Engineer: The target is the Xcc1710-like domain-containing protein from Thiolapillus brandeum, possibly a single domain of it: MKFAQDHINSKYVIEACEPGRIQVASQIFSHNMLIMPERLLQPWEVTSMDELSTRQLHALATHEPDVIILGTGQHQVFPHPSLFKPLMQAGIGWEVMPTDAACRTYNILHGEDRRVLAALIL

The starting binder is a nanobody, numbered sequentially rather than by an antibody scheme: QVQLVESGGGLVQAGDSLRLACAASGITLSTRNTGWFRQAPGKEREYIARILALLNEAYYADSVKGRYTISRDNAKNTAYLQMNSLKPEDTANYYCAADQRKYGFTGEFVSAYWGQGTQVTVSS

Backbone model:
């Protein structure tokens, strides 16, 4: 069991990541979701990578993260670079990877006090 | 100065294998996201494989998954792309890329060093 009192100002950490579900704050979630150090947003309206649009990426940018980690589910997807134009224009970094890798990457960046947003398709 | 130099391309027949190499100088590949892209005539450049440096894990486009393997030899500061079961559709100019920033998540190769490319032609 992780000792939560080490981080009196601790924020959301991803505790477990399995196909179709993740554990955050001792709760199991099975909907696509957004995770930031200070809040959770679920369900995320995006249901699959085929539905992801520049408008939806613009909406992610309004949270003003330094970096967005996009979890694509169980398979790697390489979207066309033009999809990320809203992030480029906002100066927001991003990376695209399978969701299990996204969970691990989020925790690393969060542990480095980066303003990270994980947008996860389960 | 930073250089990425691809080699190993050529003309092969469908079903053959090739191994591409990307020798780096002026930077260390092991601490940078490193990837392979290709561009067929008249088409946009296509992402095919990369290693995420932070996790040291490889990821592939569906079009090549199971046939291609990306790897690195850190002692030689060289990235490789092993291509098996080649198809005429794999005909393209193949490029190596490495992020300019160590362990950075600032965009997928938005600020990257690029090689000159090596041509792979697969005849039927």
């Amino acid at each position: 069991m992780k000792f939560a009192q080490d981080h009196i100002n601790s924020k959301y950490v991803i505790e477990a990541c399995e196909p179709g579900r993740i554990q955050v704050a001792s709760q199991i979630f099975s909907h696509n979701m957004l995770i930031m150090p200070e809040r959770l947003l679920q369900p995320w309206e995006v249901t699959s990578m085929d539905e992801l649009s520049t408008r939806q990426l613009h909406a992610l940018a309004t949270h003003e993260p330094d970096v967005i980690i996009l979890g694509t589910g169980q398979h790697q997807v390489f979207p066309h670079p033009s999809l990320f134009k809203p992030l480029m224009q906002a100066g927001i970094g991003w990376e695209v990877m399978p969701t299990d890798a996204a969970c691990r990457t989020y925790n690393i960046l969060h542990g480095e006090d980066r303003r990270v947003l994980a947008a996860l398709i389960l | 100065q930073v250089q990425l130099v691809e080699s190993g391309g050529g003309l092969v027949q469908a079903g053959d294998s090739l191994r591409l190499a990307c020798a780096a100088s002026g930077i260390t590949l092991s601490t940078r996201n490193t990837g392979w892209f290709r561009q067929a005539p008249g088409k946009e450049r296509e992402y095919i494989a990369r290693i995420l440096a932070l996790l040291n894990e490889a990821y592939y486009a569906d079009s090549v998954k199971g046939r291609y393997t990306i790897s690195r030899d850190n002692a030689k500061n060289t990235a490789y792309l092993q291509m098996n079961s080649l198809k005429p559709e794999d005909t393209a100019n193949y490029y190596c890329a490495a992020d300019q920033r160590k362990y950075g998540f600032t965009g997928e190769f938005v600020s990257a060093y690029w090689g000159q490319g090596t041509q792979v032609t697969v005849s039927s």

Where does it sit?

Analyst: On the target's strand residues V67, I69 and G93 to M97, the helical face from A101 to L109, and a loop bearing Q76 and F78. The binder reaches them with CDR2, CDR3 and part of its framework. All structures and outcomes here are computed, not measured. Each mutant is compared with the best design so far, the reference.

Engineer: What does E108K do in CDR3?

Analyst: It is predicted to be severely damaging. The binder's E108 lies near the target's E95, a like charge, so lysine might seem a natural partner. Yet the mutant has no reliable pose, and charge alone doesn't explain that.

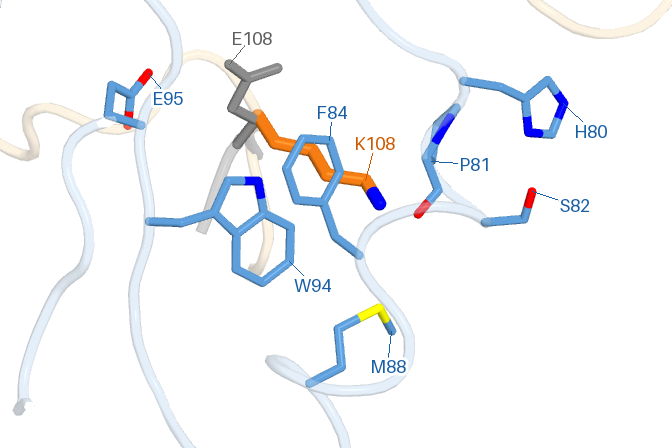
E108K overlaid on the reference pose near the target's W94 and E95, with the old side chain gray, the new one orange and target residues blue. Only one of the repeated predictions is pictured each time, with dashes for its possible hydrogen bonds; a bond that most other predictions lack is treated as absent in the text.

Engineer: And G107E, next door?

Analyst: That scores far below the reference. The binder's G107 makes a backbone-to-backbone hydrogen bond with the target's W94, and with glutamate the placement becomes uncertain. Such a close approach may leave little room for a side chain.

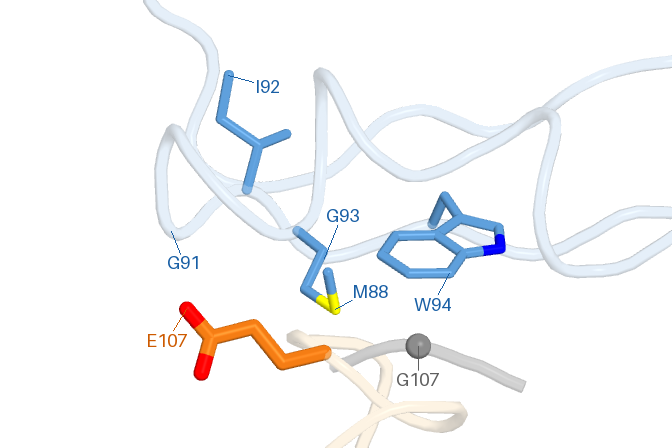
G107E beside the target's M88, G93 and W94.

Engineer: How about L54P in CDR2?

Analyst: It is predicted to destabilize the complex greatly. The binder's L54 rests against the target's I108, while the mutant settles into no convincing arrangement. Proline shortens the hydrophobic reach and restricts the backbone, and either could be responsible.

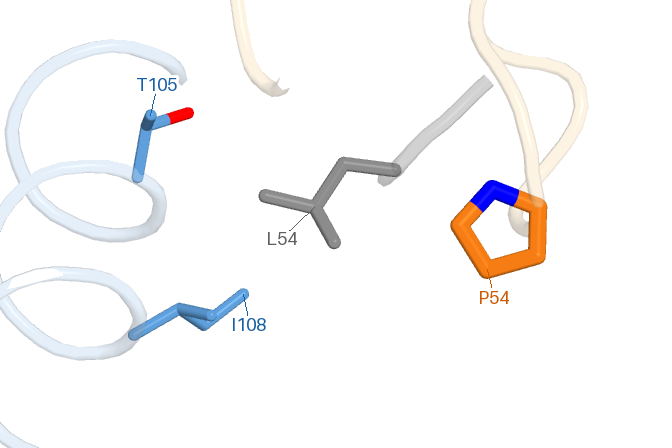
L54P overlaid on the reference pose, with the target's T105 and I108.

Engineer: What about L55F?

Analyst: It also scores far lower. The binder's L55 lies against A101 on the target's helix, and phenylalanine leaves the docking unresolved. Leucine's shape may suit that surface better than a rigid ring does.

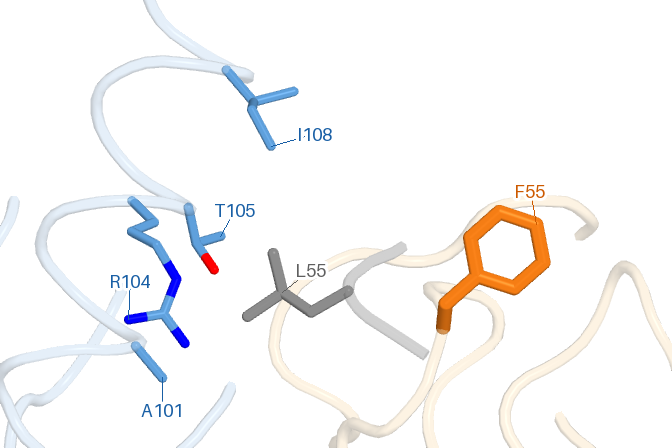
L55F overlaid on the reference pose, with the target's A101, R104 and I108.

Engineer: How does R101T+T106S fare in CDR3?

Analyst: The pair is predicted to be advantageous and becomes the reference. The binder's R101 sits near the target's R114, whereas threonine makes no lasting contact. Binder residue 106 only grazes the target's W94, before and after. Relief of repulsion between the arginines is plausible, but neither substitution is tested alone.

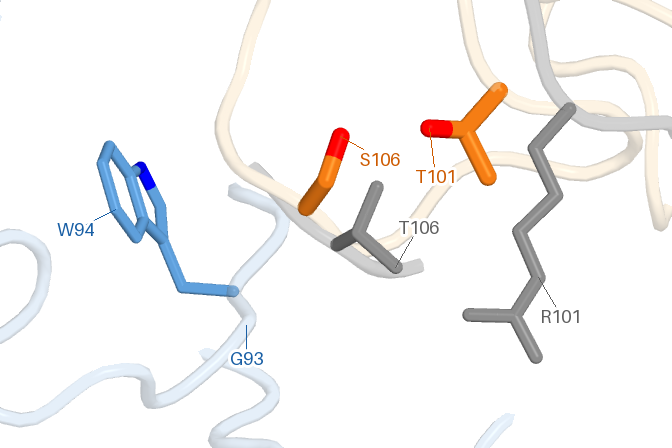
R101T+T106S with the target's G93 and W94.

Engineer: And K102A on top of that?

Analyst: It scores above the reference and is carried forward. Neither lysine nor alanine at this CDR3 position touches the target consistently, so contacts don't explain the gain. An effect on loop shape or overall charge is possible.

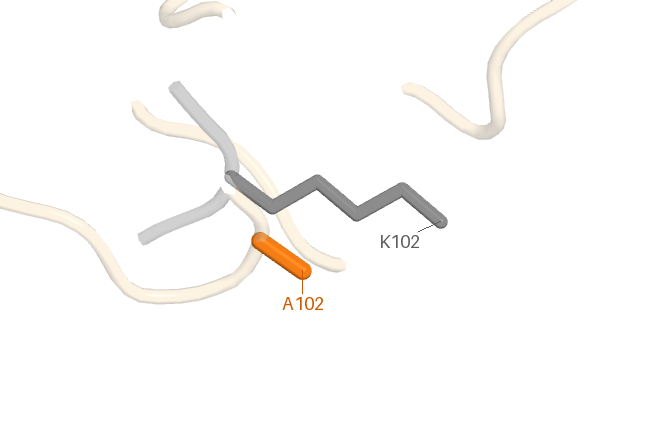
K102A, with no target residue near enough to draw.

Engineer: What happens with L54I?

Analyst: It is predicted to be damaging. Isoleucine keeps the contact with the target's I108 and adds T105 and L109. Meanwhile the binder's E108 meets the target's F78, and the binder's A61 leaves it. Touching more of the helix needn't mean fitting better; branching close to the backbone may suit this loop poorly.

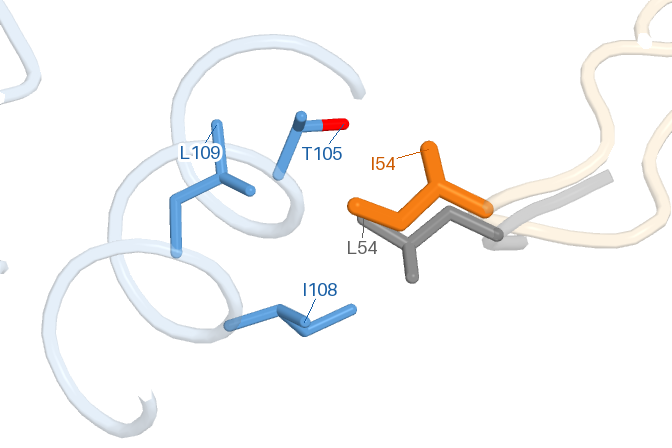
L54I against the target's T105, I108 and L109.

Engineer: What does G107M give?

Analyst: A score far below the reference. Methionine leans on the target's W94, but the backbone hydrogen bond to that residue shifts from binder position 107 to S106. The loop seems to rearrange to accommodate the side chain.

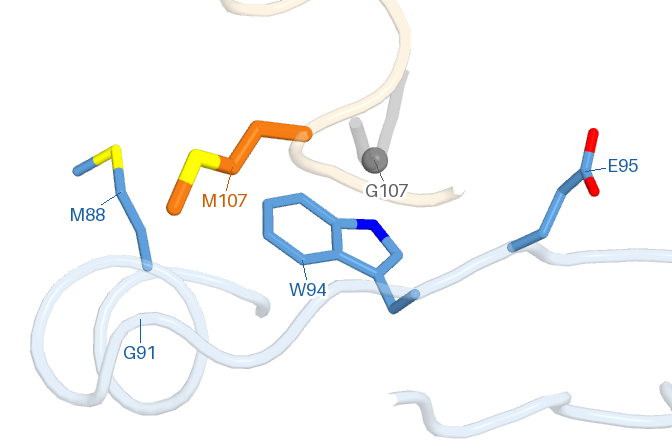
G107M near the target's M88, W94 and E95.

Engineer: And N33Y+F105Y, spanning CDR1 and CDR3?

Analyst: Together they are predicted to destabilize the complex severely. The binder's N33 only brushes the target's E95. Its F105, however, nestles among the target's V67, I69, E95, T105 and L109 and pairs backbones with W94. The mutant has no dependable pose, and this pair alone can't apportion the blame.

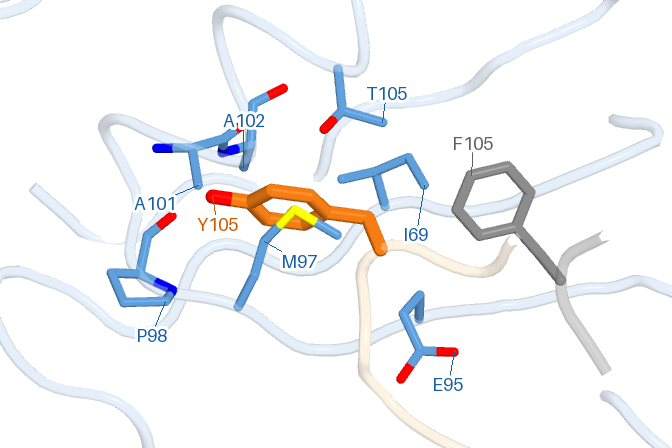
The F105Y substitution of N33Y+F105Y overlaid on the reference pose, near the target's I69, E95 and T105.

Engineer: What about L55Q?

Analyst: It is predicted to be highly damaging. In this reference the binder's L55 covers the target's A101 and R104, and glutamine yields no trustworthy placement. With phenylalanine also scoring poorly, the spot appears to need both nonpolar character and a leucine-like shape.

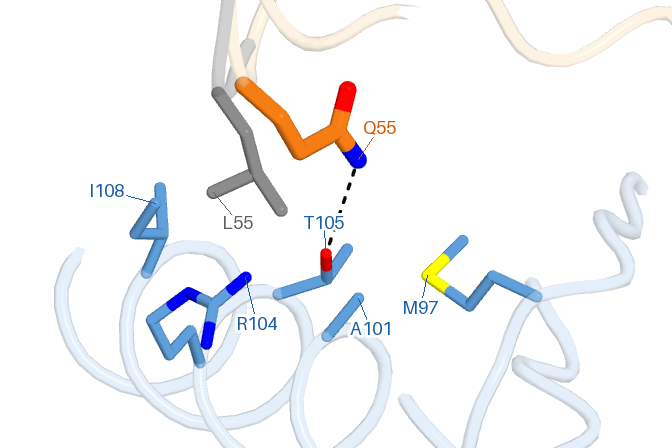
L55Q beside the target's A101, R104 and I108.

Engineer: How does V110A do, later in CDR3?

Analyst: It is predicted to be tolerated, scoring about level, and the reference stays. Valine contacts the target's M88 and W94, while alanine merely skims W94. That packing apparently contributes little in this design.

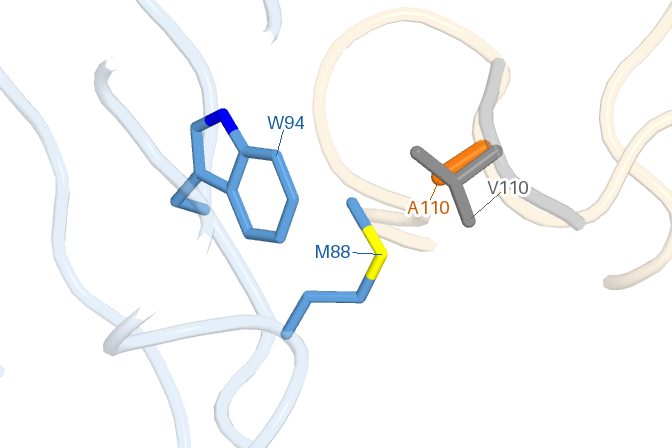
V110A with the target's M88 and W94.

Engineer: And E108G?

Analyst: This is predicted to stabilize the complex and becomes the reference. Glutamate only lightly touches the target's P79 and W94 to V96, and glycine just grazes F78, P81 and W94.

Other contacts shift too. The binder's F37 takes over from A61 against the target's F78, and its Y47 gains packing and a hydrogen bond with the target's Q76. The binder's F105 lets go of the target's E95 and T105. Since lysine scores so poorly here, removing bulk or freeing the backbone may matter more than charge.

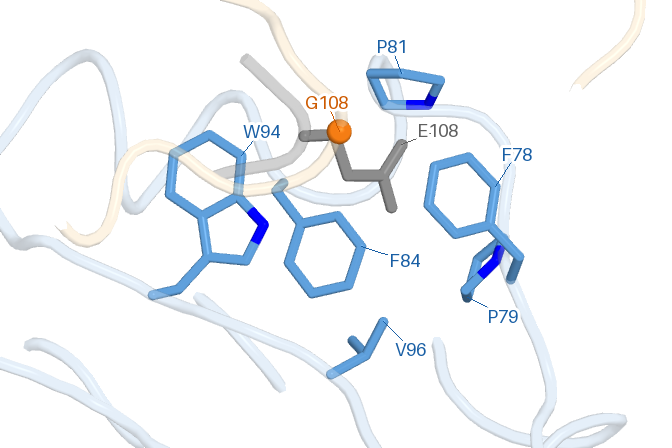
E108G near the target's F78, P81 and W94.

Engineer: What does F105Y do by itself?

Analyst: It scores far below the reference. Tyrosine retains the target's V67, I69, G93, W94 and L109, keeps the backbone bond and adds E95. Elsewhere, the binder's L54 reaches the target's L109, and the binder's Y60 loses its backbone hydrogen bond to the target's Q76.

Burying a hydroxyl in a largely nonpolar pocket is a likely cost. This substitution could also account for the result with N33Y+F105Y, though the reference has changed since.

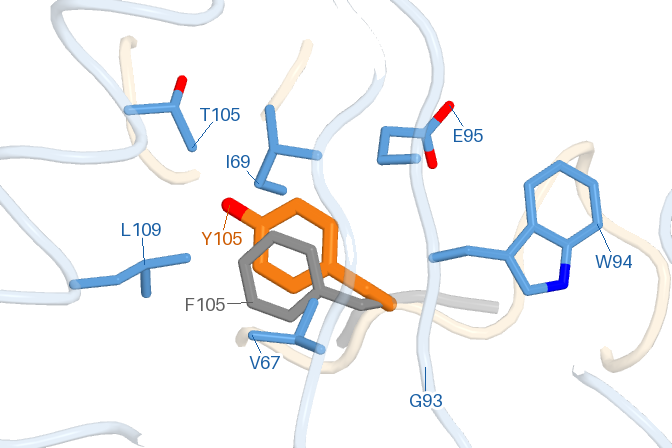
F105Y among the target's V67, I69, W94 and L109.

Engineer: How about G107H+V110M?

Analyst: The combination is predicted to be damaging. Histidine lies against the target's G93 and W94, while methionine keeps P81 and M88 but loses W94. Both the binder's F105 and its residue 107 give up their backbone bonds to W94. That fits the other replacements of G107, although V110M may contribute.

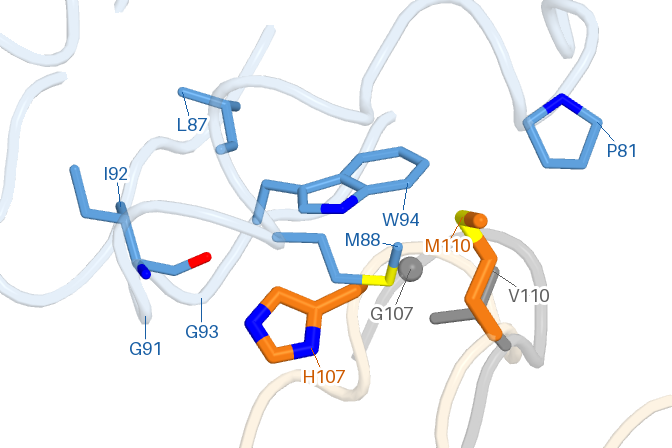
G107H+V110M near the target's P81, M88, G93 and W94.

Engineer: And G107E in the present reference?

Analyst: It is again predicted to destabilize the complex, though less drastically. Glutamate contacts the target's W94 and hydrogen-bonds to its backbone, replacing glycine's backbone-to-backbone bond. The binder's S106 gains bonds to the target's E95, and the binder's Y59 reaches the target's A101.

However, the binder's F105 loses the target's G93 and W94, backbone bond included. The new contacts seem a poor trade for the original strand pairing.

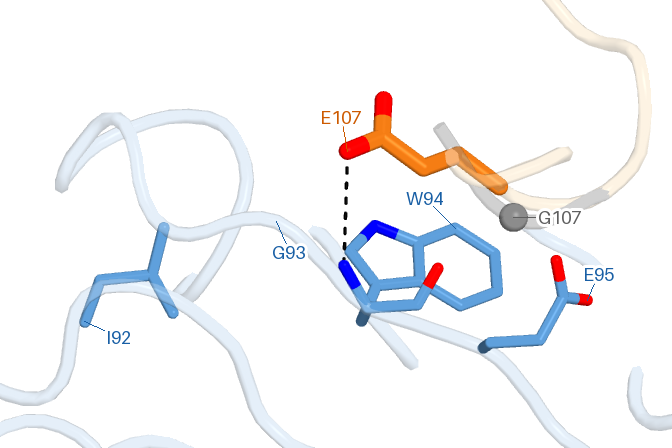
G107E beside the target's G93, W94 and E95.

Engineer: What does Y59H do in CDR2?

Analyst: It scores below the reference. Tyrosine spans the target's Q76 and P98, but the smaller histidine reaches only P98. The binder's Y47 and Y60 lose their hydrogen bonds to Q76, and its L52 comes away from the target's E95.

New bonds from the binder's D62 and G108 to the target's H75 and E95, respectively, apparently don't compensate. The larger ring may help organize the contacts around Q76.

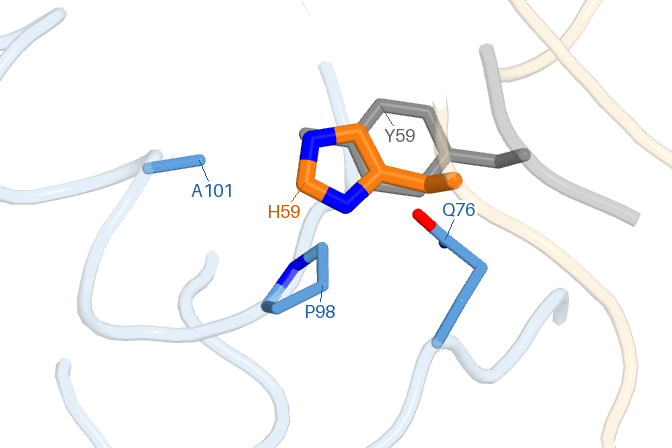
Y59H with the target's Q76, P98 and A101.

Engineer: Which design is best overall?

Analyst: R101T+K102A+T106S+E108G, which scores far above the start and has a confidently predicted interface: QVQLVESGGGLVQAGDSLRLACAASGITLSTRNTGWFRQAPGKEREYIARILALLNEAYYADSVKGRYTISRDNAKNTAYLQMNSLKPEDTANYYCAADQTAYGFSGGFVSAYWGQGTQVTVSS

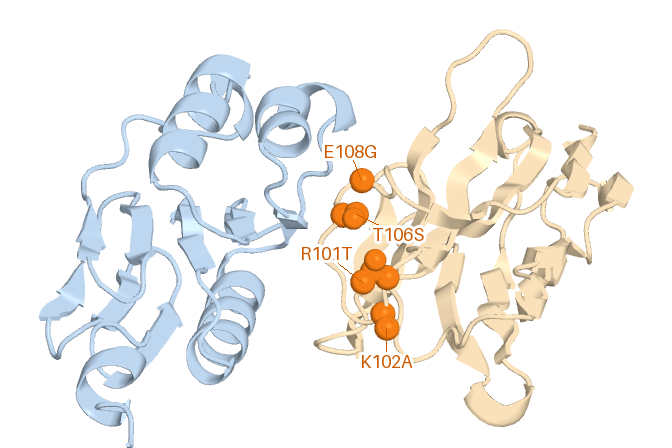
The final complex, with the target pale blue, the binder pale orange and the substituted side chains as orange spheres.

Engineer: So what does this target want from a binder?

Analyst: In CDR3, the predictions favor phenylalanine at 105, in the target's V67, I69 and L109 pocket, and glycine at 107, with both backbones bonded to the target's W94. They also favor glycine at binder position 108 and small, neutral residues at 101 and 102, though T101 is only seen alongside S106. Position 110 accepts valine or alanine.

In CDR2, they favor leucines at 54 and 55 against the target's helix, and tyrosine at 59 over the target's Q76 and P98. The binder's R50 and E57 form modelled salt bridges with the target's E95 and R104, and its F37 and Y47 meet the target's F78, but no mutant tests those positions.

The predictions argue against any side chain tried at binder position 107, a hydroxyl at 105, lysine at 108, histidine at 59, and reshaping either leucine. Extra contacts often accompany a lower score here, so preserving the backbone pairing and the nonpolar fit appears to matter more.